What a Restriction Enzyme's S Subunit Asks of a Binder: A Worked Series

The target is restriction endonuclease subunit S from Bacilli, possibly one domain of it. S subunits recognize the DNA sequence on which type I restriction enzymes act.

Target sequence: MSKDAKNVPTLRFKGYSDAWEKRKLREVSDVRDGTHASPKYYSQGYPLVTSKNLTSAGLDFSNISLISELDYKNINKRSRVDKGDILFGMIGTIGTPVMVHESNFAIKNVALIKEREAVLNSFLVQLLKSPAFINYIRNENVGGTQKFLSLNTIRNFRFSFPPVYNSSATP

The binder is a 75-residue minibinder, a helix followed by four strands.

Starting binder: MSFLEKAIKEAIKEAFEEPEFTASAEYEDDNGNYYFLFAEELEDDGARVTLHIQDKNGNIKEYSKVLTKEEIEEL

Co-folded model of the target and the binder:
């Protein structure tokens, strides 16, 4: 059934739940990670955010590692963090999604979800805090309680959208 | 070739083929150790390989190595 089926008047009411689109996160969002290697640390430089810096209250820069400008630029070639992006812990403390309000840092062991047209990150950040995602992660953690969370596992998370809008405006 | 060596070779190959120039994989061995393997392409056709290993007690250690083009070809 294509997206055009949602415009059929009689099926519109009946197909309310059938018209919901199931998608993997990779299909609607740009999910990346930072580095997983430790660069050299300095007493002066750019912050390197890791999962320990993600809190329910947002980013915590206390006791944050600092890296050179060169390493900051190199990491950010593929994982540049912008306002509105979501950060999510991959190694050590898994989870704790945080929306970014200001950035001038690089990320290590942290997933980065770029905002795209199909879905708002304000919606996604709540979804990543939900029991649905938490249970998904636990099911993917076969045989143990303390595991890593790969990009592929994050990208393969499936969830449903209402079909009324295919844009980032859909709540 | 051990599981780890095979995994490293495949991750490097995938990193060279991906538009993001990185790849990752995870697996668990028979002793309950969990591995997170990360490979990234370097500009000189080399690669950096990083392993995070979680033992059965939950302790995580990080290992990283830069491989030259020649070392990759010998894998």
């Amino acid at each position: 059934m294509s997206k055009d089926a949602k415009n059929v008047p009689t099926l519109r009411f009946k197909g309310y739940s059938d018209a919901w689109e199931k998608r993997k996160l990779r299909e609607v969002s740009d999910v990346r990670d930072g580095t997983h290697a430790s660069p050299k640390y300095y007493s002066q430089g750019y912050p390197l955010v890791t999962s320990k810096n993600l809190t329910s209250a947002g980013l915590d820069f206390s006791n944050i590692s600092l890296i050179s400008e060169l390493d900051y630029k190199n990491i950010n070639k593929r994982s540049r963090v912008d306002k509105g992006d979501i950060l999510f812990g991959m190694i050590g403390t898994i989870g704790t999604p945080v929306m970014v309000h200001e950035s001038n840092f690089a990320i290590k062991n942290v997933a980065l979800i770029k905002e795209r047209e199909a879905v708002l990150n304000s919606f996604l950040v709540q979804l990543l805090k939900s029991p649905a995602f938490i249970n998904y992660i636990r099911n993917e953690n076969v045989g143990g309680t303390q595991k890593f969370l790969s990009l592929n596992t994050i990208r393969n998370f499936r969830f449903s959208f209402p079909p009324v809008y295919n844009s980032s405006a859909t709540p | 070739m051990s599981f780890l060596e095979k995994a490293i070779k495949e991750a490097i190959k995938e990193a060279f083929e991906e538009p993001e120039f990185t790849a990752s994989a995870e697996y668990e061995d028979d002793n309950g150790n969990y591995y997170f393997l990360f490979a990234e392409e370097l500009e000189d056709d080399g690669a950096r390989v990083t392993l995070h290993i979680q033992d059965k007690n939950g302790n995580i250690k990080e290992y990283s190595k830069v491989l030259t083009k020649e070392e990759i070809e010998e894998l």

The site on the target is mostly loop: one stretch from G34 to S38, another from T145 to S150, with M90 to G92 and K108 nearby. F148 and I91 are greasy, K77, R78, K108, K147 and R155 are positive, and D30 and D33 are negative. No one has measured binding here; structures and effects alike are computed by a prediction model.

Each variant is built on the incumbent, the best design so far. If it is predicted to do better, all its mutations are kept; if not, all are dropped. Try guessing before reading each answer.

Should I expect E40→D, R48→Y, H52→Q and G58→A to boost binding?

Prediction: No, expect a large decline. The model no longer finds a dependable way to dock the binder. In the incumbent, H52 on strand 3 hydrogen-bonds to the target's H36 backbone and packs against I91 and F148. Glutamine is polar but has no aromatic ring, which may matter; the other three sites make little or no contact.

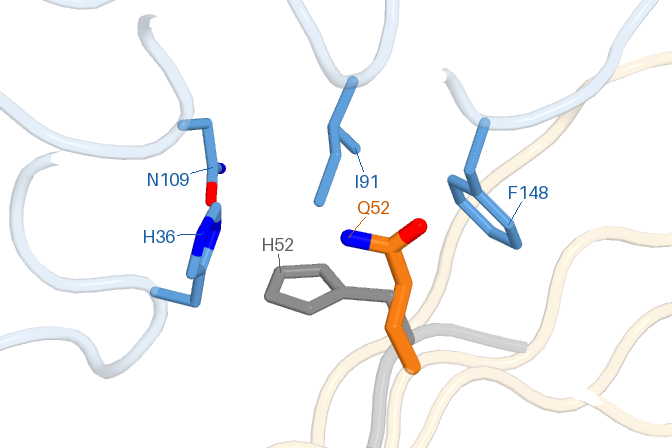
Close-up of H52→Q, laid onto the earlier design's pose in gray (old side chain) and orange (new), with target residues H36, I91, N109 and F148 in blue. The close-ups each come from a single predicted structure, whose polar contacts are dashed; the text counts only contacts that most of the models share.

Suppose someone swapped in E26→Y, E40→F and T50→V. Would that be an upgrade for binding?

Prediction: No, a severe downgrade, with the docked arrangement lost. Binder residue E26, on strand 1, hydrogen-bonds to the target's S150, backbone included, while T50 packs on H36 and A37. Tyrosine is much bulkier than glutamate and uncharged, so it may suit E26's place poorly. The three mutations can't be separated.

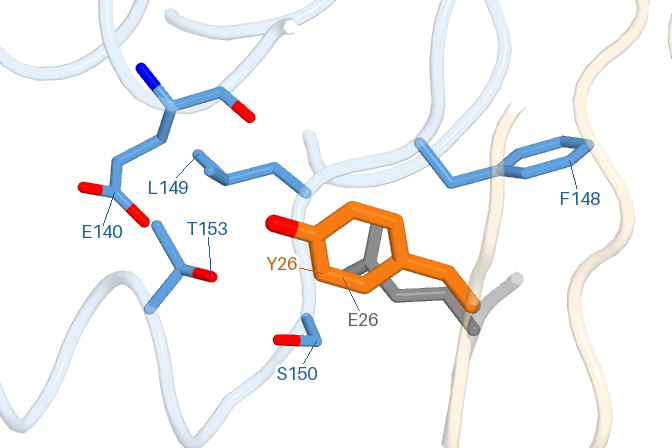
Close-up of E26→Y, laid onto the earlier design's pose, with target residues E140, F148, L149, S150 and T153.

I'm planning to introduce T22→S, S24→D, H52→E and I53→K. What happens to binding?

Prediction: Binding decreases. The binder still docks, but E52 only grazes the target, losing H52's hydrogen bond to H36 and its packing on I91 and F148. Glutamate lacks the ring, a likely part of the cost. D24 gains a hydrogen bond to L151's backbone but sits near the target's D33, a like charge. S22 hydrogen-bonds to D33 and R78, and K53 touches nothing steadily.

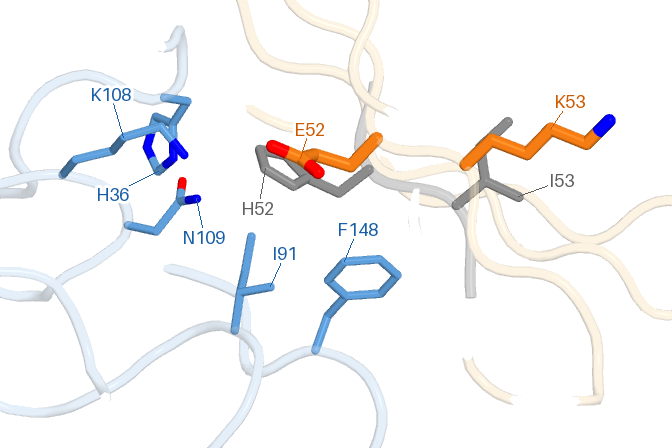
Close-up of H52→E and I53→K, with target residues H36, I91, K108, N109 and F148.

Do E26→F, Y34→F, Y35→S and E62→D improve binding, or are they a liability?

Prediction: They're a serious liability; no dependable docking remains. On strand 4, E62 forms a salt bridge with the target's K108, hydrogen-bonds to S38 and packs on A37. Aspartate keeps the charge but is shorter, so it may not reach all of these. F26 also gives up a charged side chain that bonded to S150. Which mutation does the damage is unclear.

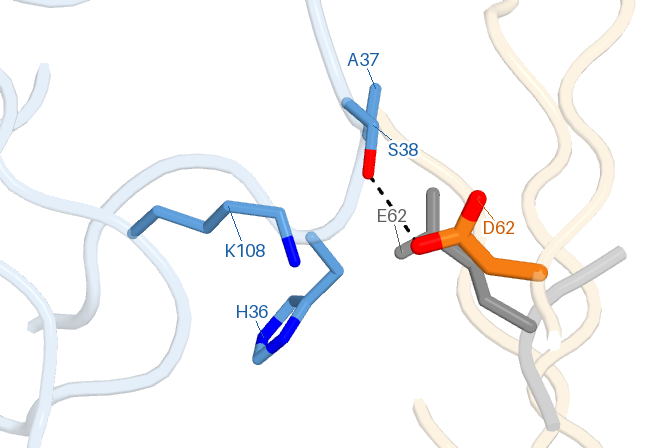
Close-up of E62→D, with target residues H36, A37, S38 and K108.

Should I expect Y34→F, H52→Y and E62→R to boost binding?

Prediction: No, expect a large decline, again with no dependable docking. E62 pairs with the target's K108; arginine puts a positive charge beside a positive one, probably unfavorable. Y52 restores an aromatic ring, unlike the earlier glutamine and glutamate, but it arrives in a combination that fails, so its own effect stays unknown.

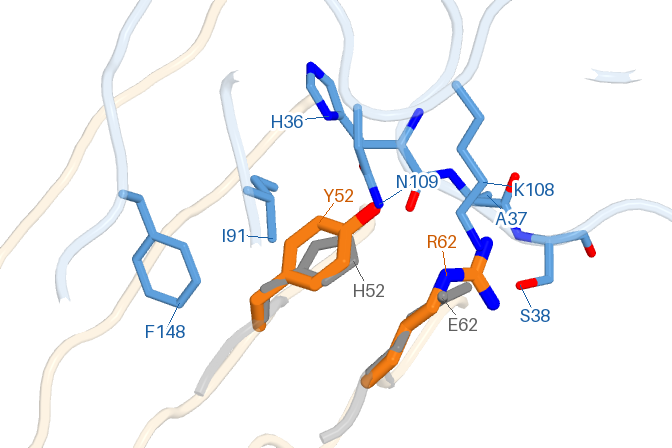
Close-up of H52→Y and E62→R, laid onto the earlier design's pose, with target residues H36, A37, S38, I91, K108, N109 and F148.

Suppose someone swapped in E20→L, E40→Q and S64→T. Would that be an upgrade for binding?

Prediction: No, a severe downgrade, and the docking is lost. E20, in the loop before strand 1, forms a salt bridge with the target's R155. Leucine is uncharged and can't replace it. E40 and S64 make only slight contact in the incumbent, so the contacts don't fully explain so large a fall.

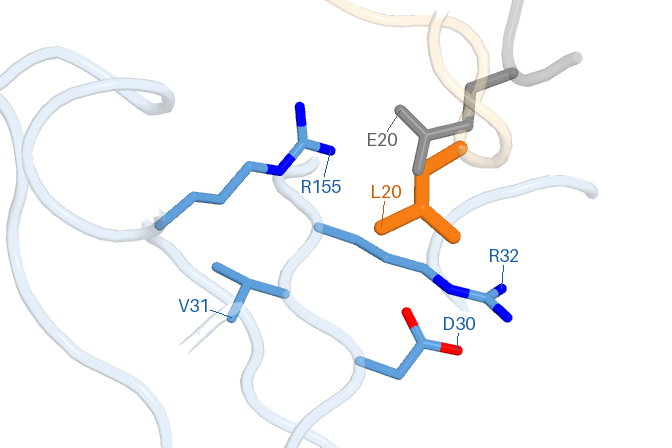
Close-up of E20→L, with target residues D30, V31, R32 and R155.

I'm planning to introduce E20→K, R48→N and E62→A. What happens to binding?

Prediction: Binding decreases sharply, with no dependable docking. Two salt bridges are at stake: E20 with the target's R155, and E62 with K108. Lysine would set like charges together at the first, and alanine is too small and nonpolar to replace glutamate at the second. R48 only brushes A37.

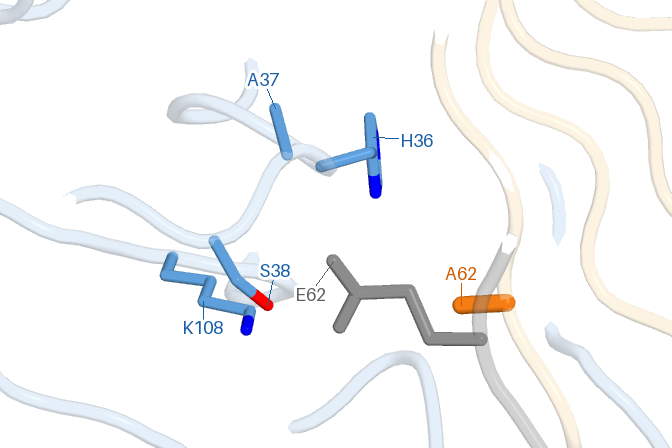
Close-up of E62→A, with target residues H36, A37, S38 and K108.

Do E28→L, Y34→F, I60→F and E62→T improve binding, or are they a liability?

Prediction: They're a serious liability, and the docked arrangement disappears. Threonine is uncharged, so E62's salt bridge with the target's K108 can't form, a plausible contributor. I60 and Y34 both pack on F148 in the incumbent; their replacements are also greasy, so lost greasiness isn't an obvious cause.

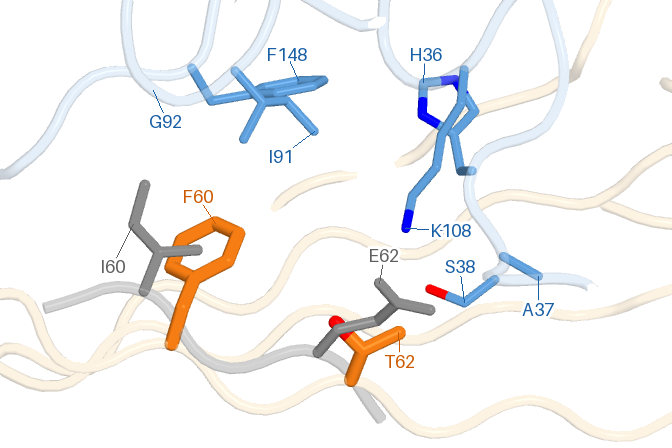
Close-up of I60→F and E62→T, with target residues H36, A37, S38, I91, G92, K108 and F148.

Should I expect E26→F, E28→D, Q54→S and S64→F to boost binding?

Prediction: No, expect a large decline, with docking no longer dependable. Q54, on strand 3, packs on the target's Q146 and F148 and hydrogen-bonds to K147's backbone. Serine is polar but much shorter and may not reach. F26 can't replace E26's hydrogen bonds to S150 either, so blame can't be assigned to one site.

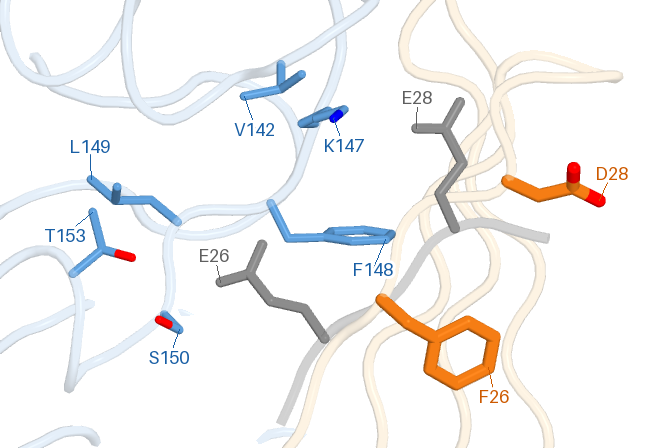
Close-up of E26→F and E28→D, laid onto the earlier design's pose, with target residues V142, K147, F148, L149, S150 and T153.

Suppose someone swapped in E26→Y, Q54→L and I60→R. Would that be an upgrade for binding?

Prediction: No, a downgrade, though the binder still docks. Y26 packs on the target's F148 but loses the hydrogen bonds to S150. L54 packs on K147 but, being nonpolar, can't keep Q54's hydrogen bond to the backbone there. R60 gives up I60's packing on F148 and merely grazes I91. New contacts from E18, T22 and S24 don't appear to make up the loss.

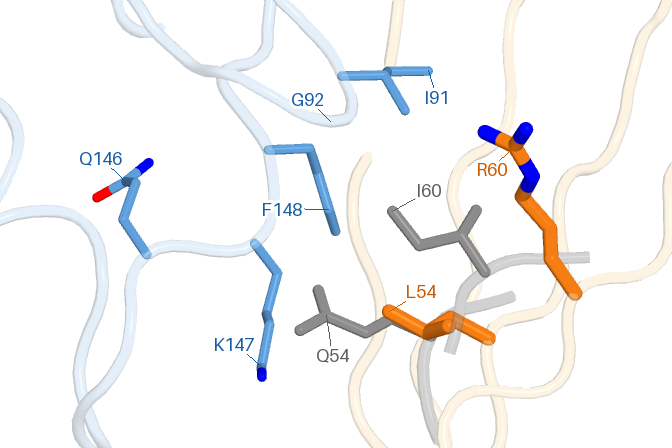
Close-up of Q54→L and I60→R, with target residues I91, G92, Q146, K147 and F148.

I'm planning to introduce T22→D, Y34→L and I60→V. What happens to binding?

Prediction: Binding decreases, and the binder shifts on the target. D22 sits near the target's D33, where like charges probably repel. L34 packs on K147 instead of F148, and V60 loses steady contact altogether. E20's salt bridge with R155 goes too, while E40 gains contact with T35.

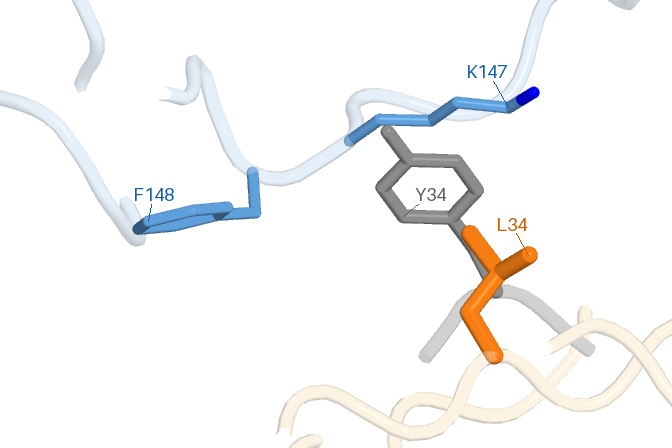
Close-up of Y34→L, with target residues K147 and F148.

Do S24→E, E26→Q and F38→Y improve binding, or are they a liability?

Prediction: They improve it. All three are carried forward in a new incumbent. S24 touched nothing steadily; E24 packs on the target's S150 and L151 and hydrogen-bonds to N152 and to the backbone of L151 and N152. Its longer, polar side chain probably helps. Q26 keeps only light contact, and Y38 still packs on H36. E20's salt bridge with R155 is lost, evidently a bearable cost here.

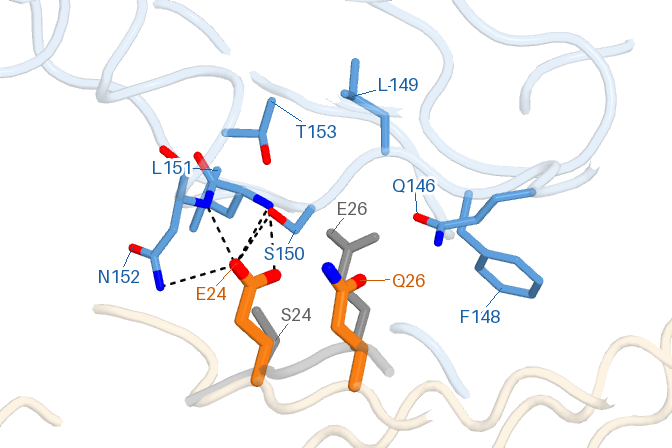
Close-up of S24→E and E26→Q, with target residues Q146, F148, L149, S150, L151, N152 and T153.

Should I expect F36→Y, E40→Q and I60→V to boost binding?

Prediction: No, expect almost no change, so the incumbent stays. Y36 touches more of the target, including H36, I91 and S150, and hydrogen-bonds to L151's backbone. Q40 is uncharged and loses E40's salt bridge with R78. Gains and losses may roughly cancel. V60 still packs on F148, as I60 did.

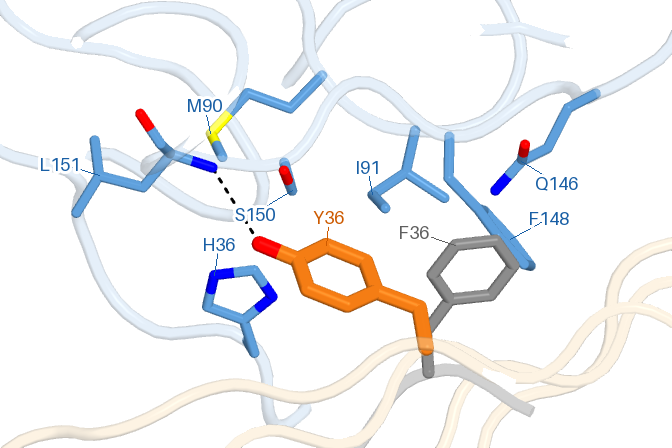
Close-up of F36→Y, with target residues H36, M90, I91, Q146, F148, S150 and L151.

Suppose someone swapped in E20→Y, Y34→L and F36→Y. Would that be an upgrade for binding?

Prediction: No, a downgrade. In this incumbent Y34 hydrogen-bonds to the target's T145 and packs on T145 and Q146. Leucine keeps the Q146 packing but has no polar group for the bond, a likely part of the loss. Y20 packs on R32 and R78, and Y36 on F148 and S150, without rescuing the variant.

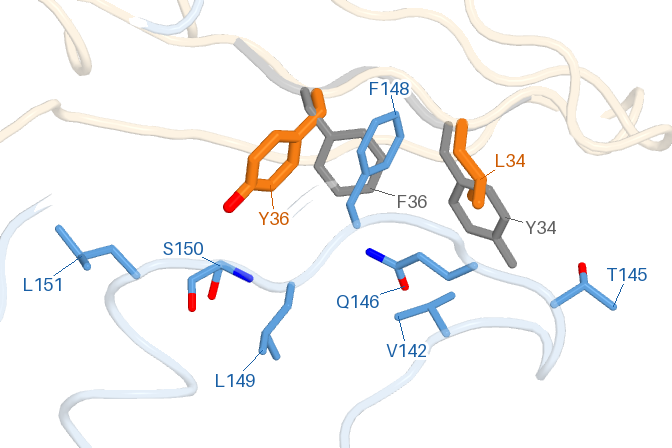
Close-up of F36→Y and Y34→L, with target residues V142, T145, Q146, F148, L149, S150 and L151.

I'm planning to introduce T22→V, Y27→F, Y35→S and F36→A. What happens to binding?

Prediction: Binding increases, and all four mutations join the incumbent. The contacts don't readily explain it. V22 trades a hydrogen bond to the target's D33 for packing on it, and A36 keeps F148 but loses Q146. F27 touches nothing steadily, and S35 only grazes F148. Elsewhere, Q26 now packs on S150 and Y38 on I91.

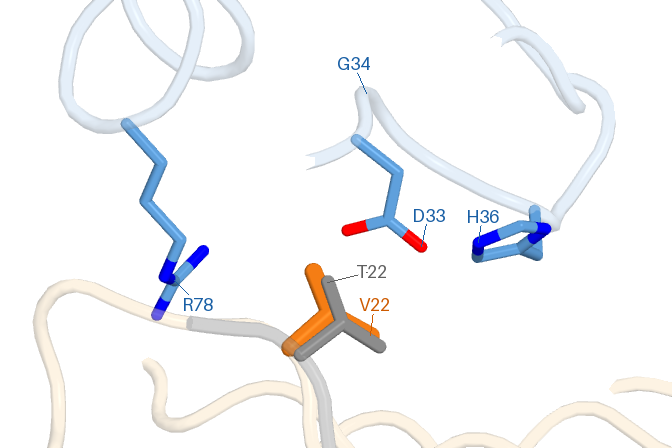
Close-up of T22→V, with target residues D33, G34, H36 and R78.

Do G46→S, I53→V and S64→N improve binding, or are they a liability?

Prediction: Neither; they're about neutral, and the incumbent stays. S46 makes no steady contact, just like G46, and V53 grazes the target's F148 as I53 did. N64 packs on A37, where S64 made only slight contact. These are small changes at lightly used positions, which probably explains the result.

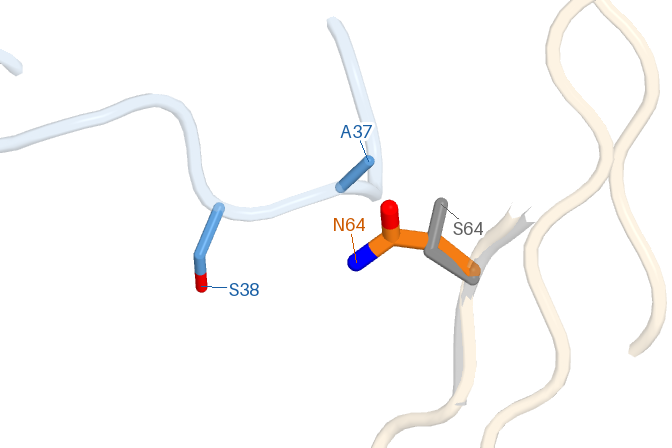
Close-up of S64→N, with target residues A37 and S38.

Should I expect P19→E, Y34→W, E43→D and E62→R to boost binding?

Prediction: No, expect a large decline, with no dependable docking. R62 would again put a positive charge beside the target's K108, probably a poor match. E43 forms a salt bridge with K77 that the shorter aspartate may not hold, and Y34 packs on Q146 and F148. The shares of blame can't be told apart.

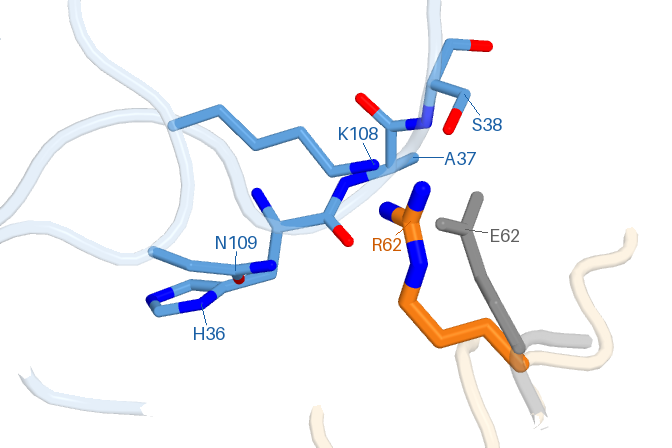
Close-up of E62→R, laid onto the earlier design's pose, with target residues H36, A37, S38, K108 and N109.

The last incumbent is the overall best, predicted to be far better than the start. It carries T22→V, S24→E, E26→Q, Y27→F, Y35→S, F36→A and F38→Y.

Final binder: MSFLEKAIKEAIKEAFEEPEFVAEAQFEDDNGNYSALYAEELEDDGARVTLHIQDKNGNIKEYSKVLTKEEIEEL

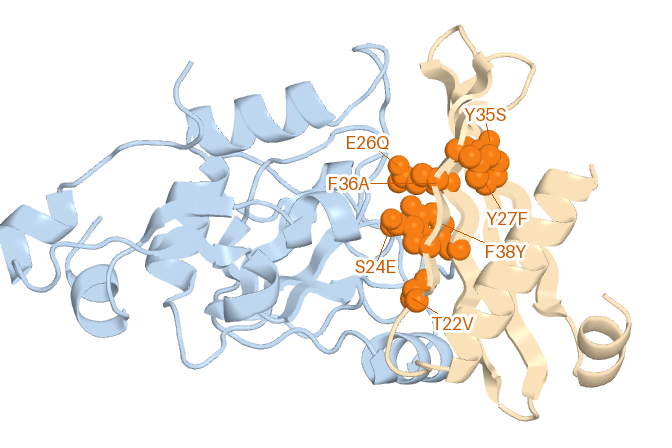
The whole final complex, with the target in pale blue, the binder in pale orange, and side chains that differ from the start as orange spheres.

What does this target want from a binder? The predictions favor acidic side chains facing its positive patches: E62 for K108 and S38, E43 for K77, and E40 and E41 for R78. At 62, aspartate, alanine, threonine and arginine all appear only in variants that fall badly, though always with other mutations. Position 40 is less strict, since glutamine there also appears in a neutral variant.

Around F148, they favor H52, Q54, Y34 and I60. No replacement tried at 52, 54 or 34 appears in an improved variant. Valine at 60 is once in a worse variant and once in a neutral one. At 36, small alanine is in an improved variant, while tyrosine is in a neutral and a worse one.

Along strand 1, they favor glutamate at 24, reaching L151's backbone, and glutamine at 26, near Q146 and S150; phenylalanine and tyrosine at 26 appear only in losing variants. Near D33, valine at 22 fares better than aspartate, each in mixed company.

Avoid positive charge facing K108, shortened side chains where glutamate makes a salt bridge, and the loss of H52's or Q54's polar contacts. Most mutations were tested together, so treat these as predicted tendencies to test one at a time.